Tuning a nanobody against ribosomal protein uS8

The target is small ribosomal subunit protein uS8 from the Microgenomates group: MFVVWQTTRVHPPFWRMPVVFPRTCCKRRTAGSDESEFLKGDMTDTIADMITRLRNGYAAHKTTVDMPHSKQKEAIGRLLEKEQYIEKLEVTGEGVEKALVLSLKYTEKRPVLTGIVRLSKPGLRKYSPANRIPRSLGGYGLTIVSTSMGIMSDKEAKKKGVGGELLCSVW

The starting binder is a 114-residue nanobody: QVQLVESGGGLVQAEGSLRLSCLVSGDVDDLSLMGWYRQAPGKQREFVARIYQYGETNYADSVRGRFTISKDNSKKTLYLQMGSLQPEDTAVYYCRLYYGGDYWGQGTQVTVSS

Predicted structure:
Amino acid sequence: MFVVWQTTRVHPPFWRMPVVFPRTCCKRRTAGSDESEFLKGDMTDTIADMITRLRNGYAAHKTTVDMPHSKQKEAIGRLLEKEQYIEKLEVTGEGVEKALVLSLKYTEKRPVLTGIVRLSKPGLRKYSPANRIPRSLGGYGLTIVSTSMGIMSDKEAKKKGVGGELLCSVW
Amino acid sequence: QVQLVESGGGLVQAEGSLRLSCLVSGDVDDLSLMGWYRQAPGKQREFVARIYQYGETNYADSVRGRFTISKDNSKKTLYLQMGSLQPEDTAVYYCRLYYGGDYWGQGTQVTVSS
């Protein structure tokens, strides 16, 4: 016989209680006008957008993928270029019109980048110390980490002894 | 060799509308990063609007809400629908394509009279 439930709710050992929380979020509602469904969440996760464009571009065998510029996306793209998952990253335009163009890499007509997933999300951040950064594909892939020393690979972060926010996993 | 040819410019009254087109010819398999720029007399060329590979758009603050960029991949054509035109929109408008390098059209004149 075994017990799998635990407490808690309401009654303090002796005193009284409060109730807890919630919060939570959601609601419902309303959305009053043009909410434009999900306009908020999708607009704030530009890294997830970059990942989607990369996956779609490779699935359609595109030569290049473009997207609006951001410092995080540029840093991720330069790391993908360094690790040979893409042919090159180019920044074009100036100021607010800057854009990124990523040239996709294929070997024998097959994408070099076979998978990429978002790890930390704006609503649920994921962090790791240097010695616990998850390995992508058992160490043959790449985990991209945002650290105080910049965006870098899991291997580089471990070598430098820094942890950080886990952005995405690539293989 | 890729060429861009703009058309649709001309003279229009203030508050009027005009639609520019940019035909892309040559060996281009996708209208990826394209945009419109303009150069008024005595001024530097400035950004007007951009459209990305998957259809997202970005506009200069001075034209936001009045201009709409769009494209038709099957016709290899980029468009700029200009509404509520004002004299300060008078300029030569240039089409730009980034496809392994920068390509620019020759420009089309837009003149807005008051």

The site consists mostly of target strands and loops around K62–P68 and E90–S103, with R53 on a nearby helix. Binder L33 and Y52 rest against target D66 and A99, while binder R50 meets target E97 and binder Y98 meets target E90.

Every structure and binding effect here is computed, not measured. Numbering runs sequentially along each chain rather than following an antibody scheme. Each variant is built on, and compared with, the best design so far, called the baseline. All replacements are in the binder.

Could E56→D weaken the interaction with the target?

Result: Unlikely; it is predicted to strengthen it. In CDR2, E56 forms a salt bridge with target R53 but lies near the negative charge of target D49. The shorter aspartate keeps the bridge without that close approach, which may explain the gain. D56 enters the baseline.

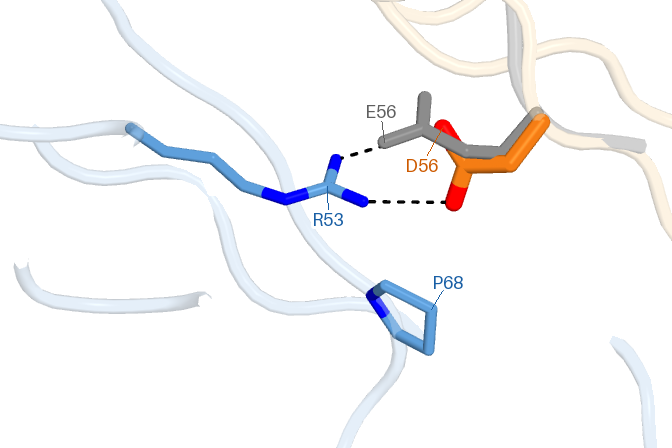
E56→D beside target R53 and P68, with the old side chain gray, the new one orange and target residues blue. Here and below, any dashes link polar atoms that lie close in one sampled model; some don't hold up in repeat predictions, and the text doesn't count them.

What happens to binding when the binder carries L33→V?

Result: Predicted binding deteriorates sharply. L33, in CDR1, hydrogen-bonds through its backbone to target D66 and nestles against target D66 and A99. With valine, no reliable binding arrangement emerges. Both are hydrophobic, so leucine's reach and shape probably matter.

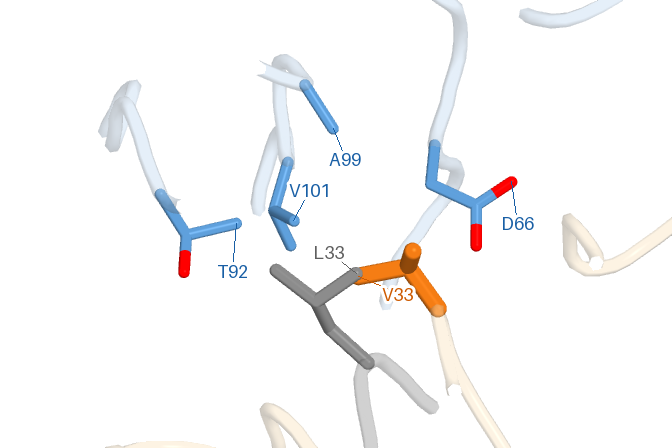
L33→V near target D66, T92, A99 and V101.

Would L33→K, Y52→G and R96→K compromise the binder's hold?

Result: Yes, the predicted hold is far weaker. The baseline has L33 against target D66 and A99, Y52 covering target D66, M67, P68 and A99, and R96 hydrogen-bonded to target T92. The variant cannot be placed with confidence, and no single replacement can take the blame.

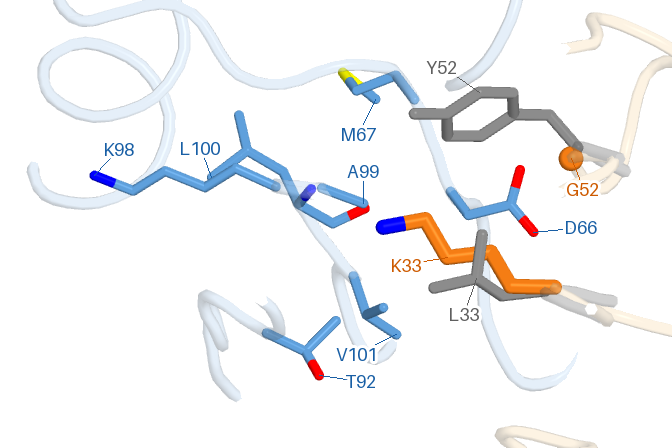
L33→K and Y52→G overlaid on the earlier pose, near target D66, M67 and A99.

What happens to binding in the Q53→F variant?

Result: It is expected to go down steeply. Binder Q53, in CDR2, bonds through its side chain to the backbone of target T64, and through its backbone to target D66. Phenylalanine cannot make the first hydrogen bond, a plausible reason why no convincing complex forms.

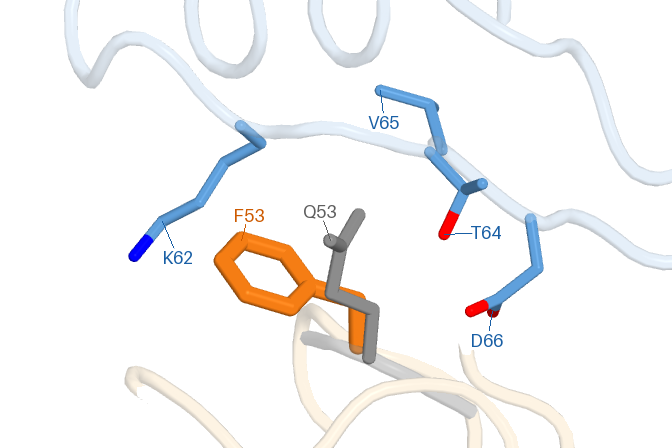
Q53→F near target K62, T64, V65 and D66.

What's the binding outcome of Y52→F, D56→E and Y99→D?

Result: A predicted reduction. F52 retains the tyrosine's packing, E56 still pairs with target R53, and position 99 in CDR3 goes from grazing target T63 to grazing T64. Elsewhere, binder D30, Y37 and F47 lose packing against target K62, E97 and V96, respectively. Undoing the earlier gain at 56 may contribute, though no approach to target D49 appears here.

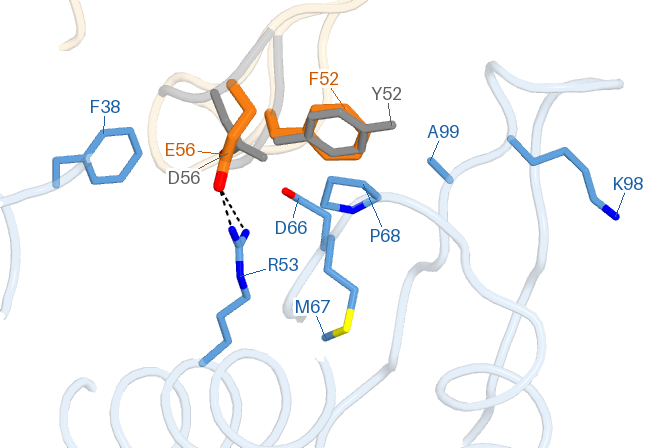
Y52→F and D56→E near target R53, D66, M67 and P68.

Could Y52→R weaken the interaction?

Result: Yes, it is predicted to weaken it greatly. An aromatic ring lying across target D66, M67, P68 and A99 gives way to a flexible, charged chain, and the binder's placement becomes uncertain. This patch seems to favor a flat, nonpolar face.

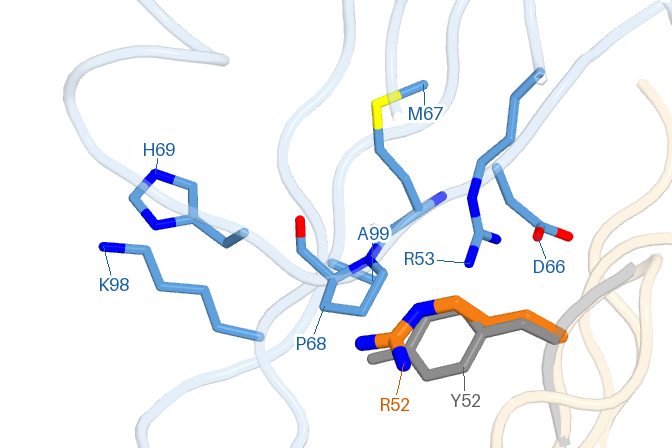
Y52→R overlaid on the earlier pose, near target D66, M67, P68 and A99.

What happens to binding when the binder carries R50→A?

Result: Modelled binding deteriorates badly. R50, in CDR2, lies against target E97, forms a salt bridge with it and hydrogen-bonds to its backbone. Alanine is probably too small to stand in, and it yields no dependable complex.

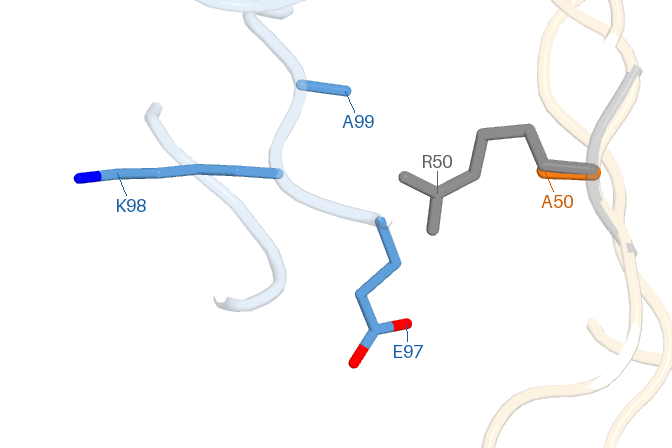
R50→A overlaid on the earlier pose, near target E97, K98 and A99.

Would V28→I, D30→F and N58→V compromise the hold?

Result: Unlikely; the hold is predicted to tighten. In CDR1, position 28 has no steady contact either way, while F30 keeps the packing against target K62 but gives up the salt bridge. In CDR2, V58 trades a hydrogen bond to the backbone of target V96 for nonpolar contact with that residue. Binder Q53 also gains a bond to the backbone of target D66. All three replacements join the baseline, with their separate contributions unresolved.

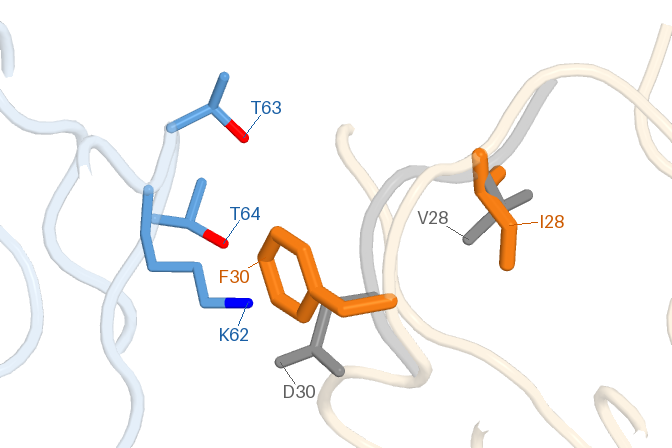
D30→F and V28→I near target K62, T63 and T64, with the old binder overlaid on the new pose.

What happens to binding in the variant with Y52→M, Y59→D and Y98→G?

Result: It is predicted to fall a long way. M52 touches the same residues as the tyrosine, and position 59 still has no steady contact. G98 loses the hydrogen bond to target E90 and the ring's contact with target E90, T92 and V101. The binder shifts: its Y99 settles against target T64 and V101, while its F30, R50 and R96 each lose an interaction. Removing the ring at 98 is a plausible but unproven cause.

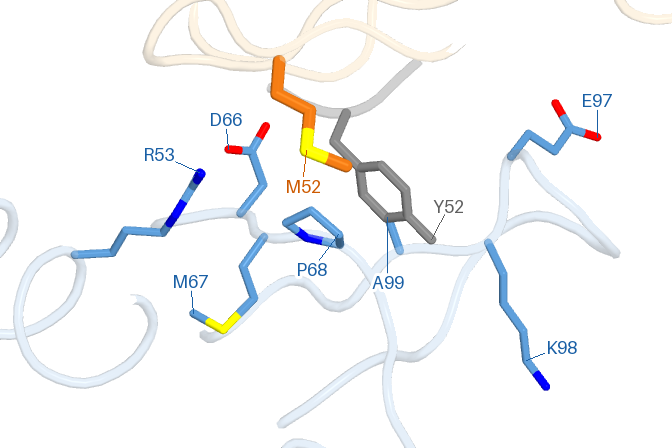
Y52→M near target D66, M67, P68 and A99.

What's the binding outcome of F30→D?

Result: No meaningful shift is predicted. Aspartate restores the salt bridge to target K62, and binder D29 picks up contacts with target K62 and T63, but binder Q53 loses its bond to the target D66 backbone. F30 stays, although it seems unnecessary for the earlier three-replacement gain.

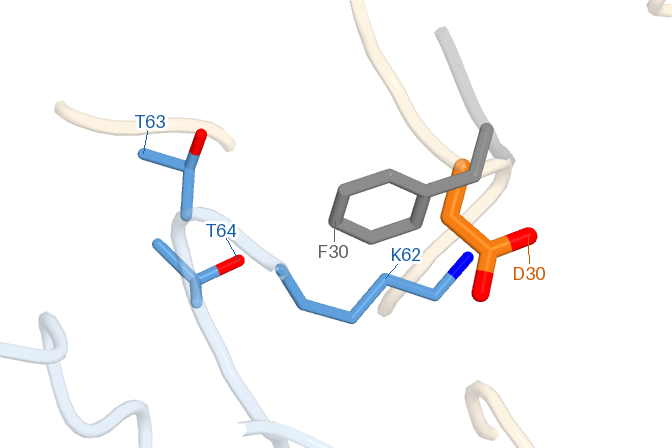
F30→D near target K62, T63 and T64.

Could L33→R, Y52→F and Y98→H weaken the interaction?

Result: Yes, a severe weakening is expected. The replacements alter residues facing target D66, P68 and E90, and no trustworthy structure shows what takes the place of those contacts. Putting a long, charged side chain in leucine's spot may be costly, but this variant doesn't isolate it.

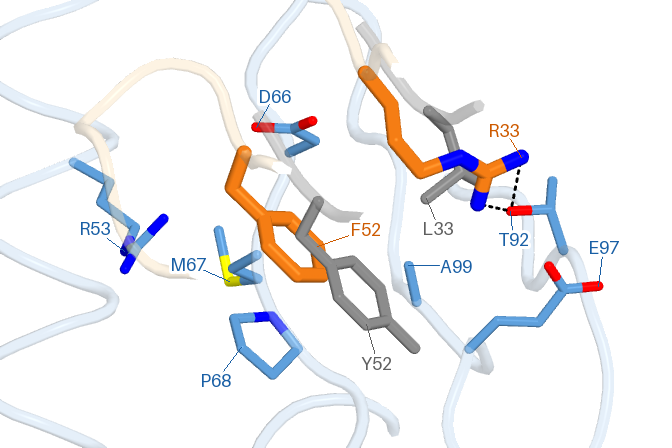
Y52→F and L33→R near target D66, M67, P68 and A99.

What happens to binding when the binder carries Y52→F, Y54→A and G100→Y?

Result: Predicted binding improves. F52 covers the same patch without a hydroxyl. A54 only brushes target R53, where tyrosine leaned on target R53 and N56 and bonded to the target G57 backbone. In CDR3, Y100 reaches target T64 where glycine had no steady contact, and Y99 gains a hydrogen bond to target T63. These additions may outweigh the losses, which include binder R50's salt bridge and binder Q53's bond to the target D66 backbone. All three replacements carry forward.

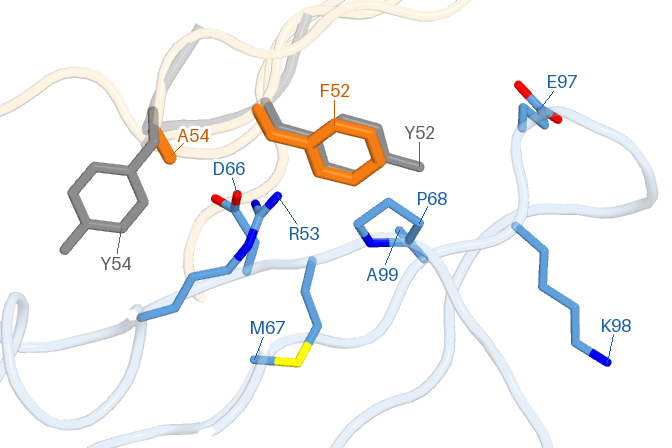
Y52→F and Y54→A near target R53, D66, M67 and P68.

Would D56→E compromise the hold?

Result: Yes, the modelled hold loosens. The salt bridge to target R53 survives, but the longer side chain again approaches target D49. This mirrors the first variant and supports a preference for the shorter acid.

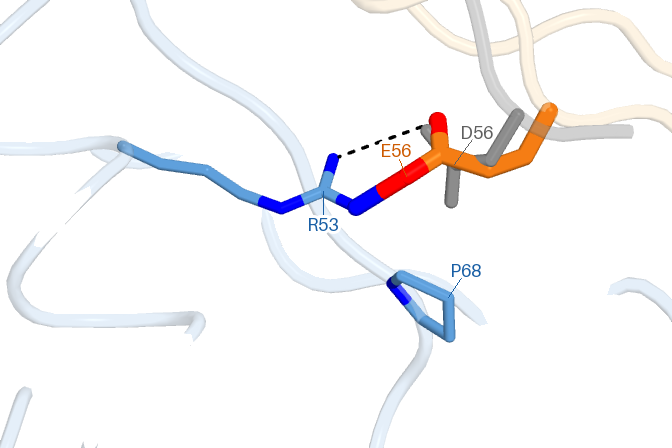
D56→E beside target R53 and P68.

What happens to binding in the variant with F30→V, R96→Y and Y98→W?

Result: It is expected to stay put. V30 only skims target K62, T63 and T64, where phenylalanine packed against the first two, and Y96 drops the hydrogen bond to target T92. W98 still covers target E90 and V101 but loses the E90 bond and T92 contact. Binder D29 and L33 gain contacts while R50 and Y99 lose some, perhaps balancing out. The baseline is unchanged.

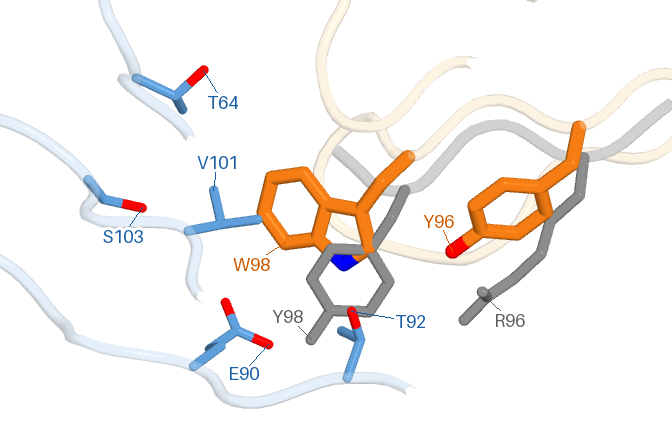
Y98→W and R96→Y near target E90, T92 and V101.

What's the binding outcome of L33→K, F52→Y and R96→N?

Result: A large predicted reduction, with no reliable complex to inspect. Tyrosine at 52 served in earlier baselines, and the previous variant tolerated losing R96's bond to target T92. Suspicion therefore falls on lysine taking leucine's place against target D66 and A99.

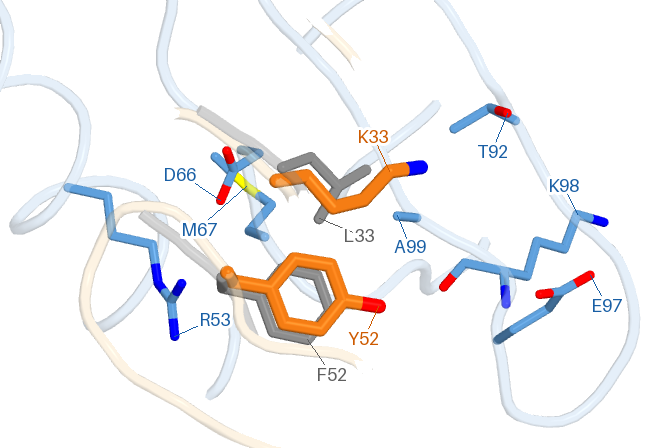
F52→Y and L33→K overlaid on the earlier pose, near target D66, M67 and A99.

Could R50→Q weaken the interaction?

Result: Unlikely; the prediction is a stronger interaction. Glutamine keeps both the packing against target E97 and the hydrogen bond to its backbone, and arginine's salt bridge is already absent from this baseline. Binder framework residue Y37 loses its contacts with target E97, so the contacts don't explain the gain. Q50 is kept.

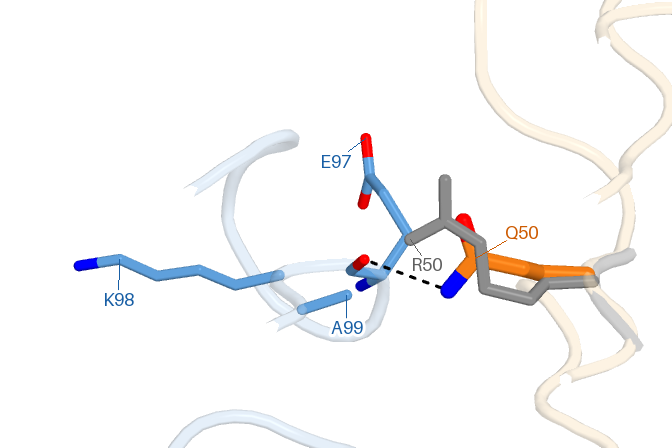
R50→Q near target E97, K98 and A99.

The best design combines V28→I, D30→F, R50→Q, Y52→F, Y54→A, E56→D, N58→V and G100→Y. Its interface is modelled with confidence, and it is predicted to bind far better than the start.

Final sequence: QVQLVESGGGLVQAEGSLRLSCLVSGDIDFLSLMGWYRQAPGKQREFVAQIFQAGDTVYADSVRGRFTISKDNSKKTLYLQMGSLQPEDTAVYYCRLYYYGDYWGQGTQVTVSS

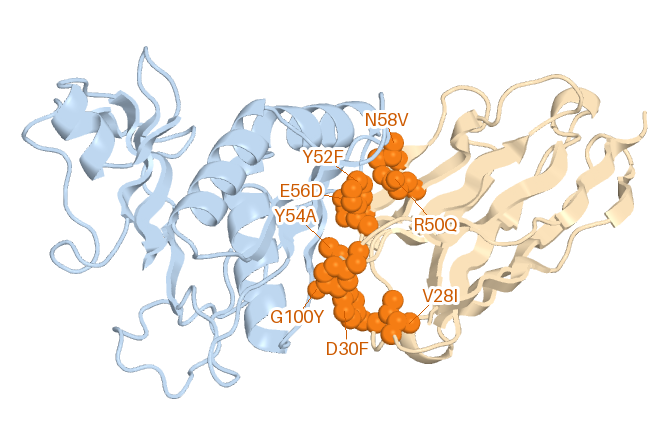
The final complex, with the target pale blue, the binder pale orange and side chains that differ from the start as orange spheres.

For this target, the predictions favor a core of leucine at binder position 33 against target D66, phenylalanine or tyrosine at 52 over target D66–P68 and A99, and glutamine at 53 bonding to the target T64 backbone. Position 50 appears to need a side chain that can donate a hydrogen bond to the target E97 backbone, with no positive charge required. Opposite target R53, aspartate at 56 is preferred to glutamate.

Around that core, the predictions favor a large aromatic at 98 over target E90 and V101. Valine at 58 against target V96 and tyrosine at 100 against target T64 accompany gains, though neither is tested alone, and position 30 is forgiving. The replacements to avoid are valine at 33, alanine at 50, arginine at 52 and phenylalanine at 53. Positive charges at 33 and glycine at 98 also look risky, on the evidence of combined replacements only.